The target was a DUF4258 domain-containing protein.

Target sequence: MKDNYREILEEIKSNVRDGKYRFTIHALERRIERDISKNEVEDSILNGEIIEEYPQDKYLPSCLILGYTRAKRPLHIQITCNPVWVITCYDPSEKPGEWSSDFKRRRAIK

Starting minibinder sequence: NNYIMTDDDKAMVYLMGMTAKNLAQGDRKRARRYLRLAEKSLKRDKDATPGMTAIEKGLIKTYSKILAN

Folding the sequences together gives this model.
């Protein structure tokens, strides 16, 4: 049964919509360095989908969301649930050797 | 530690604080990095908060002069 992931995604979106989330220090520095605004992260989460799950993450269980800004820029956002924390974010199109053309699957590099 | 930020949207407070801290420690390279991040944050997130103050711009200009050499 995979109903849990749909519920997790909706809980993340609800918390983001309500402003009940934070960036870690790492995520804040990375998004600013990468010219990703807070609004772009929010929009991408709210229209996004979970593409990977990390239940064994050493910090907290987390997932990877693929979403798109209003300008159609793809973003990957690693985020926890309960509490909702953005752990990192980046534009996967800037990593062409690592991701499939739809940004949903990792490429075998070597 | 890596999980926690301030509760607000005050990325500028964090980044300017890190600029000052690294300058006081003599780490001019890291101070310049945080100042650059502060400039980027002012530019990118200003559209979401039009109430940015002249104080923030003035602090960035002041540190830019200090770190120019």
């Amino acid at each position: 049964m995979k109903d849990n992931y749909r519920e997790i995604l909706e809980e993340i979106k609800s918390n983001v919509r309500d402003g009940k989330y934070r960036f870690t220090i790492h995520a804040l520095e990375r998004r600013i360095e990468r010219d990703i605004s807070k609004n772009e992260v929010e929009d991408s989460i709210l229209n996004g989908e979970i593409i990977e799950e990390y239940p064994q993450d050493k910090y907290l269980p987390s997932c990877l969301i693929l979403g798109y800004t209003r300008a159609k820029r793809p973003l990957h956002i690693q985020i926890t649930c309960n509490p909702v924390w953005v752990i990192t974010c980046y534009d996967p199109s800037e990593k062409p050797g690592e991701w499939s053309s739809d940004f949903k699957r990792r490429r075998a590099i070597k | 530690n890596n999980y926690i930020m301030t509760d607000d949207d005050k990325a500028m407070v964090y980044l300017m604080g890190m600029t000052a801290k690294n300058l006081a420690q003599g780490d001019r390279k890291r101070a310049r990095r945080y100042l650059r991040l502060a400039e980027k944050s002012l530019k990118r997130d200003k559209d979401a908060t039009p109430g940015m103050t002249a104080i923030e711009k003035g602090l960035i200009k002041t540190y830019s002069k200090i770190l120019a050499n």

All structures and effects described here were predicted by computation, and none was verified by experiment.

The first variant carried R44->K, in the binder's second helix. The arginine had hydrogen-bonded to the backbone of target D35 and formed a salt bridge with target E40, while lying near the like charge of target R73. The variant was predicted to bind worse than the starting design, which remained the parent. It could not be placed reliably on the target. Since lysine retained the charge, arginine's reach or hydrogen-bonding geometry may have mattered.

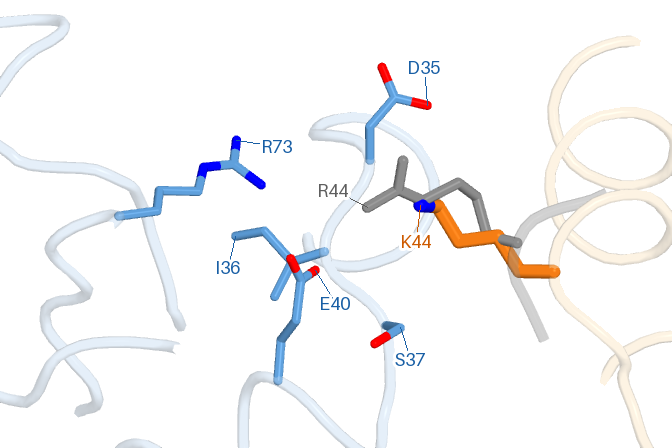
R44->K beside target D35, E40 and R73, with the old side chain in gray, the new one in orange and target residues in blue. Here and below, any dashes link polar atoms that lie close in one sampled model; the text counts only contacts that most of the models share.

In Y3->F + D9->Y, the loop tyrosine had rested against target T24, Y59 and W85, whereas the aspartate in the first helix had no regular partner. Together the changes were predicted to destabilize the complex. No dependable binding geometry emerged, and the effects of removing a hydroxyl and adding a ring could not be separated.

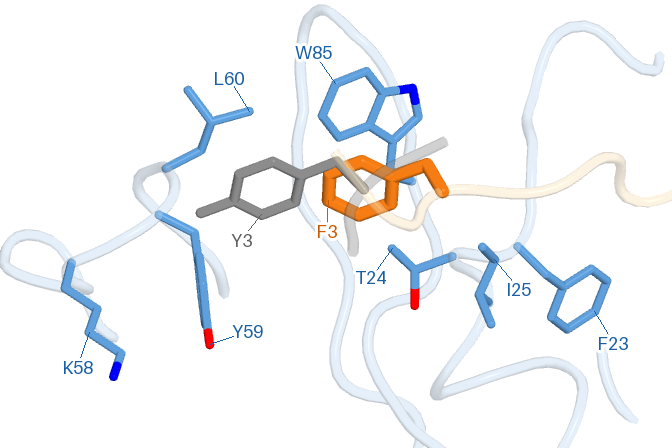
Y3->F, overlaid on the parent's pose, near target T24, Y59 and W85.

D7->M + R33->Y replaced a first-helix aspartate with no lasting target contact and a second-helix arginine that paired with target E29. This variant was predicted to bind better and became the parent. Binder M7 lay against target I25, while binder Y33 hydrogen-bonded to target R30 and E33. Elsewhere, binder T6 met target R22, and binder M5 left target T24. The added nonpolar contact, the new hydrogen bonds or both could have helped.

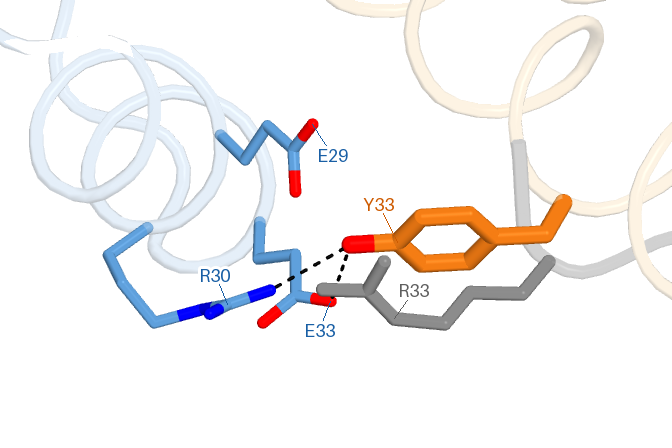
R33->Y with target E29, R30 and E33.

E39->K reversed a charge in the second helix, at a position that did not engage the target. The change was predicted to stabilize the complex and was kept. The lysine found no steady partner either, but the binder shifted: its M7 now met target Y21, F23 and K38, and its T6 left target R22. The benefit may therefore have been indirect.

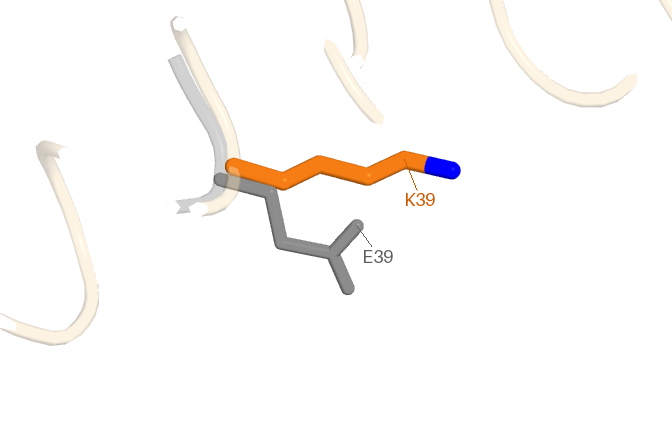
E39->K, with no target residue close enough to draw.

D8->H altered a first-helix residue that lay against target K38. Predicted binding was far worse than for the parent. The histidine made no persistent contact, suggesting that a small, negatively charged side chain suited the neighborhood of that lysine.

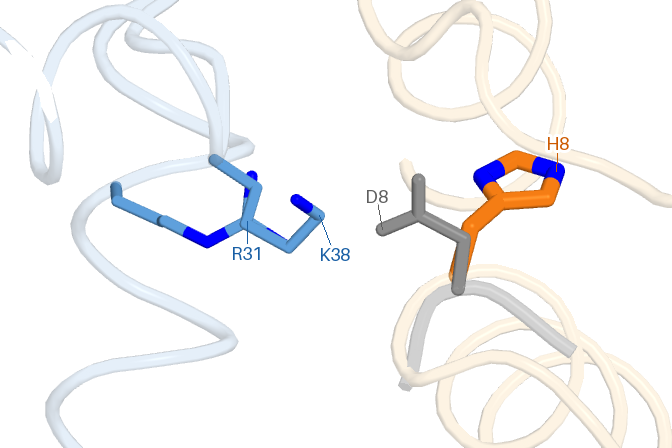
D8->H near target R31 and K38.

A48->F enlarged a binder loop residue that had no regular contact with the target. The variant was predicted to bind better, so it became the new parent. The phenylalanine also lacked a steady target partner, leaving the gain unexplained by contacts.

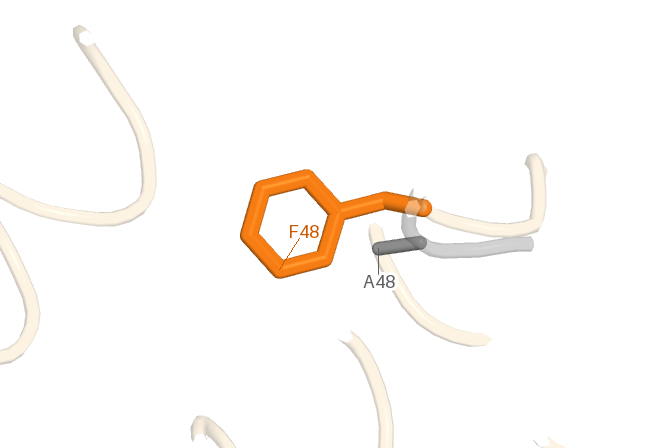
A48->F, with no target residue within drawing range.

In the third helix, L59->F replaced another residue that did not engage the target. Predicted binding was about the same, and the parent was retained. The ring formed no lasting contact, consistent with a position that contributed little to the interface.

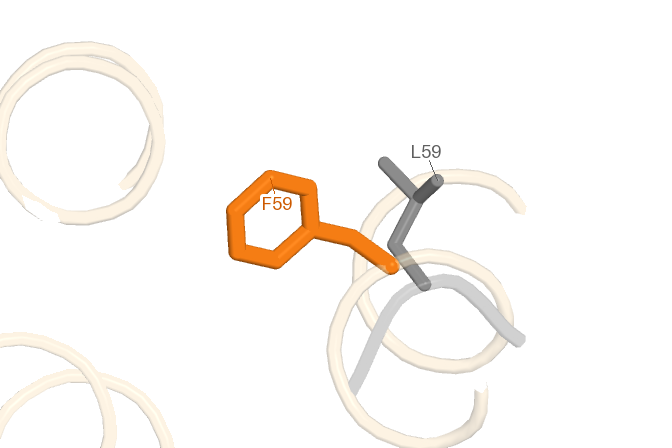
L59->F, with no target residue near enough to show.

R44->Y exchanged the arginine that held the backbone of target D35 and the carboxylate of target E40. The change was predicted to destabilize the complex. Tyrosine only grazed target D35 and S37. Losing both polar interactions probably contributed, although the earlier lysine variant suggested that positive charge alone was insufficient here.

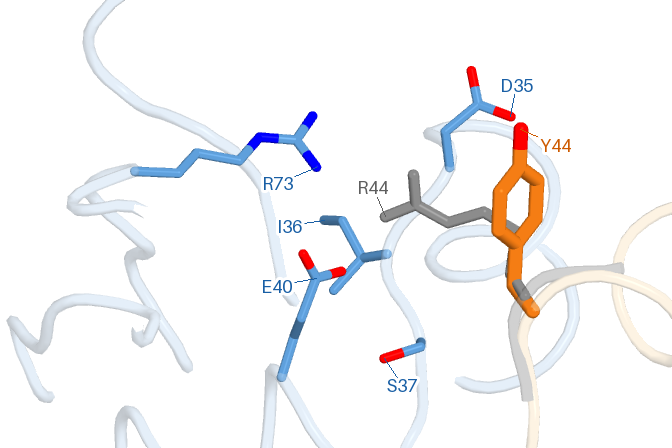
R44->Y beside target D35, S37, E40 and R73.

M7->V shortened the side chain lying against target Y21, F23 and K38. This variant was predicted to bind worse. Valine still met target Y21 and F23 and added G19, but no longer reached K38. Other contacts also rearranged, with binder Y14 losing its packing against target E29 and binder S41 leaving target I32. A long, flexible methionine may have fitted this surface better than a short, branched residue.

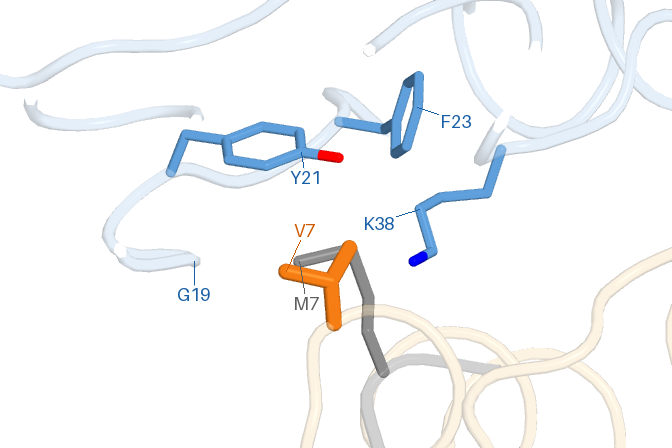
M7->V among target G19, Y21, F23 and K38.

K40->I replaced a second-helix lysine that leaned on target I32, hydrogen-bonded to the backbone of target E33 and formed a salt bridge with target D35. The predicted stability of the complex was essentially unchanged, and the change was not carried forward. Isoleucine preserved only the I32 contact, while binder R44 gained a salt bridge to target D35 and contact with S37. The arginine may have compensated for the lost polar interactions.

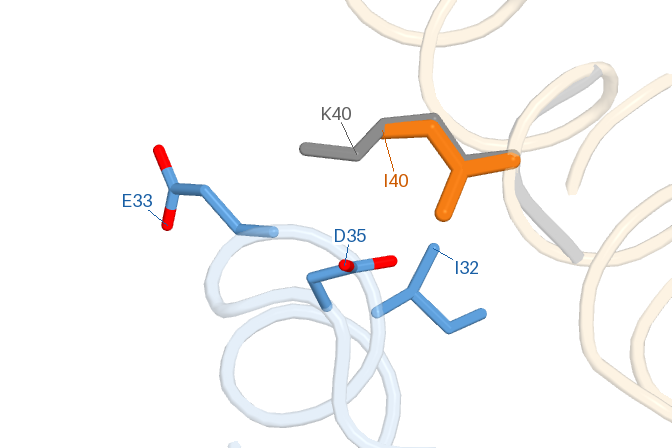
K40->I with target I32, E33 and D35.

D8->Q + D45->T removed two binder carboxylates. In the current parent, D8 formed a salt bridge with target K38, while D45, in the loop after the second helix, paired with target R31 and hydrogen-bonded to the K38 backbone. The pair was predicted to destabilize the complex severely. No trustworthy bound arrangement was found, and this variant alone could not show which change was responsible.

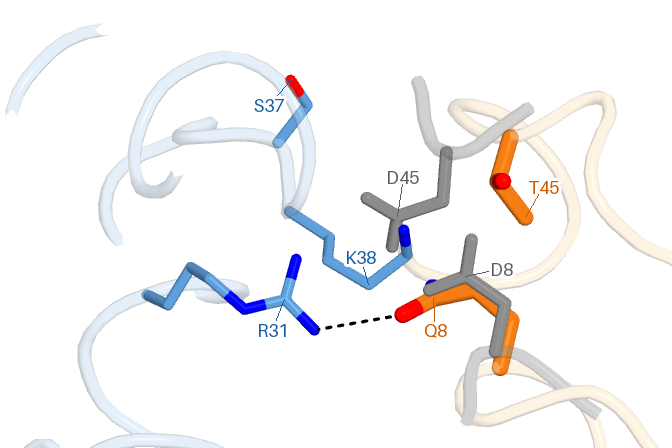
D8->Q + D45->T near target R31, S37 and K38.

D45->T on its own left binder D8 in place and replaced only the aspartate linking target R31 and the K38 backbone. It was predicted to bind far worse than the parent. Again the binder had no reliable placement, so this single change was enough for a large loss. Threonine's neutral hydroxyl was probably a poor substitute for a carboxylate facing an arginine.

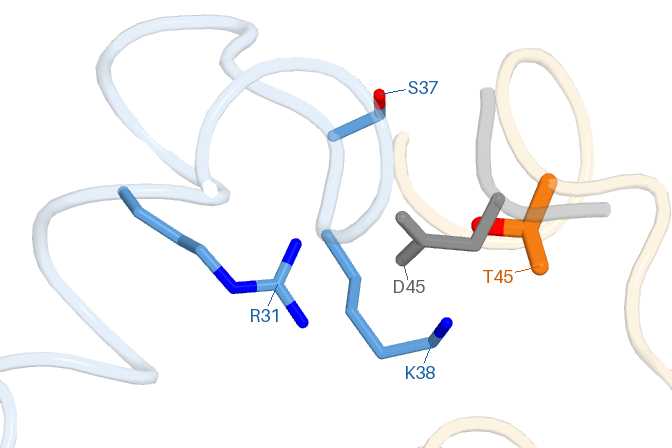
D45->T beside target R31, S37 and K38.

R44->M + D45->I put nonpolar residues where the arginine had engaged target D35 and E40, and the aspartate target R31 and K38. Much worse binding was predicted. The methionine spread across target I32, D35, I36 and S37, but the isoleucine had no steady partner. The added packing apparently could not replace the salt bridges and backbone hydrogen bonds.

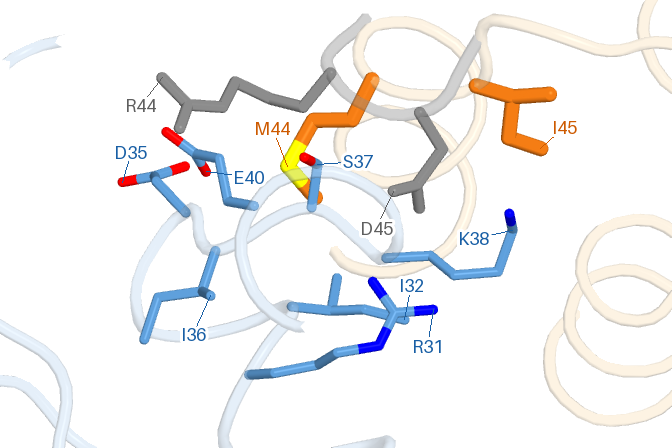
R44->M + D45->I with target R31, I32, D35, S37, K38 and E40.

L37->Y + R44->A changed a second-helix leucine seated against target E29, I32 and E33, along with the arginine that reached target D35 and E40. The combination was predicted to destabilize the complex greatly. The tyrosine touched target I32 and hydrogen-bonded to R31 and the I36 backbone, while the alanine merely brushed target N39. The binder moved, so that its Y14 traded target I25 and the E29 hydrogen bond for I32 and E33, and its M7 lost target K38. Either the larger ring or the missing arginine could have driven this shift.

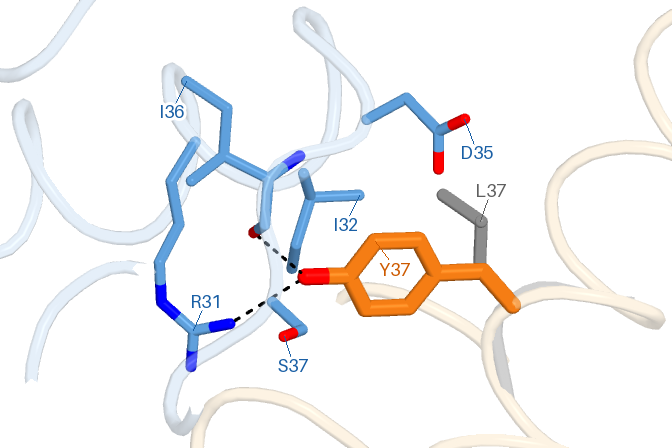
L37->Y near target R31, I32 and I36, with the parent overlaid on the variant's pose.

M7->T + K40->N introduced shorter polar residues where the methionine had met target Y21, F23 and K38, and the lysine target I32, E33 and D35. The variant was predicted to bind far worse. Threonine kept F23 and K38 but lost Y21, and asparagine hydrogen-bonded to D35 but lost I32 and E33. Binder R44 again gained a salt bridge to target D35. Reduced nonpolar packing at both sites was a plausible cause, though neither change was tested alone.

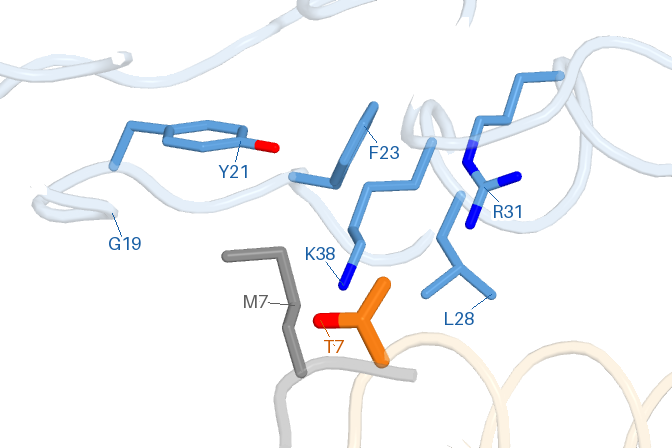
M7->T among target Y21, F23 and K38.

Y14->F + L15->F altered neighbors in the first helix. The tyrosine had lain against target I25 and E29 and hydrogen-bonded to the latter, while the leucine only skimmed target I32. A large destabilization of the complex was predicted, and the bound geometry was too uncertain to interpret. The missing hydroxyl, the added bulk beside it or both may have been responsible.

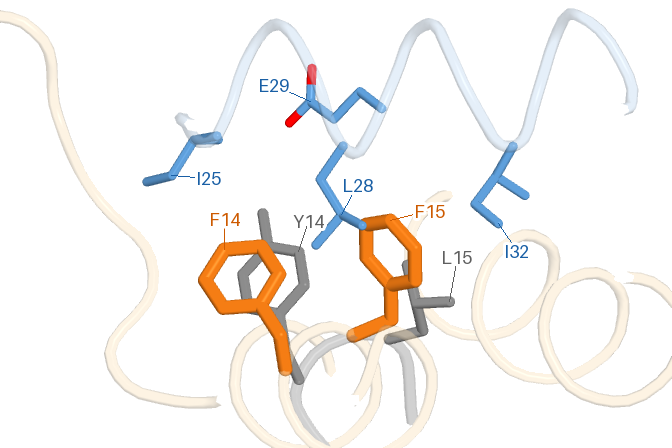
Y14->F + L15->F with target I25, L28, E29 and I32.

D45->L placed a similarly branched but nonpolar side chain where the aspartate had bound target R31 and the K38 backbone. Predicted binding was far worse, and the binder could not be positioned with confidence. As with threonine, the likely cause was loss of the carboxylate, which could both pair with a charge and accept a backbone hydrogen bond.

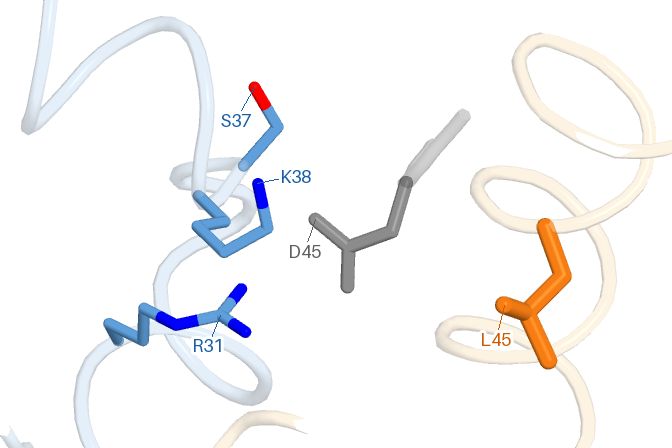
D45->L, overlaid on the parent's pose, near target R31, S37 and K38.

The best design overall carried D7->M + R33->Y + E39->K + A48->F. It was predicted to bind far better than the starting design, with a confidently modelled interface.

Final minibinder sequence: NNYIMTMDDKAMVYLMGMTAKNLAQGDRKRARYYLRLAKKSLKRDKDFTPGMTAIEKGLIKTYSKILAN

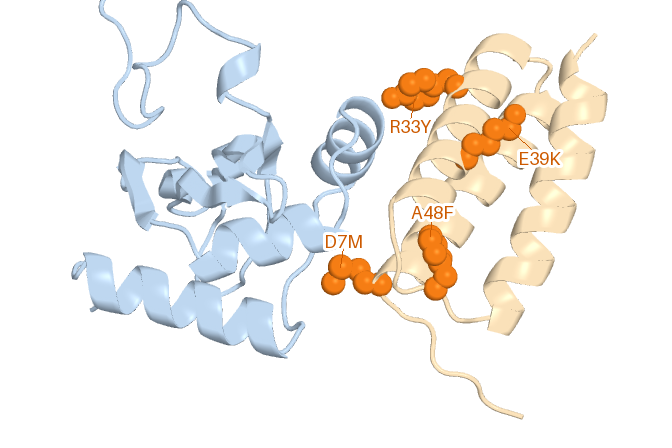
The whole final complex, with the target in pale blue, the binder in pale orange and side chains that differ from the start as orange spheres.

The predictions favored a binder that combined nonpolar packing with well-placed charges. The clearest preferences were for aspartate at binder position 45, facing target R31 and the K38 backbone, and aspartate at position 8, beside target K38, which binder D47 also engaged. At position 44, arginine was favored over lysine or tyrosine for reaching target D35 and E40.

For packing, the predictions favored a long, flexible methionine at binder position 7, against target Y21, F23 and K38. Binder A11 met target L28, and binder L37, K40 and S41 surrounded target I32, with position 40 accepting isoleucine about as well as lysine. Binder tyrosines supplied hydrogen bonds, Y14 and Y34 to target E29 and Y33 to target E33, although their individual contributions were not isolated. Binder K39 and F48 were favored without steady target contacts.

The changes to avoid, according to the predictions, were removing the carboxylate at binder position 8 or 45, replacing R44 and shortening M7. Enlarging binder L37 or L15, removing the Y14 hydroxyl and placing asparagine at position 40 also warranted caution, though each was disfavored only as part of a pair.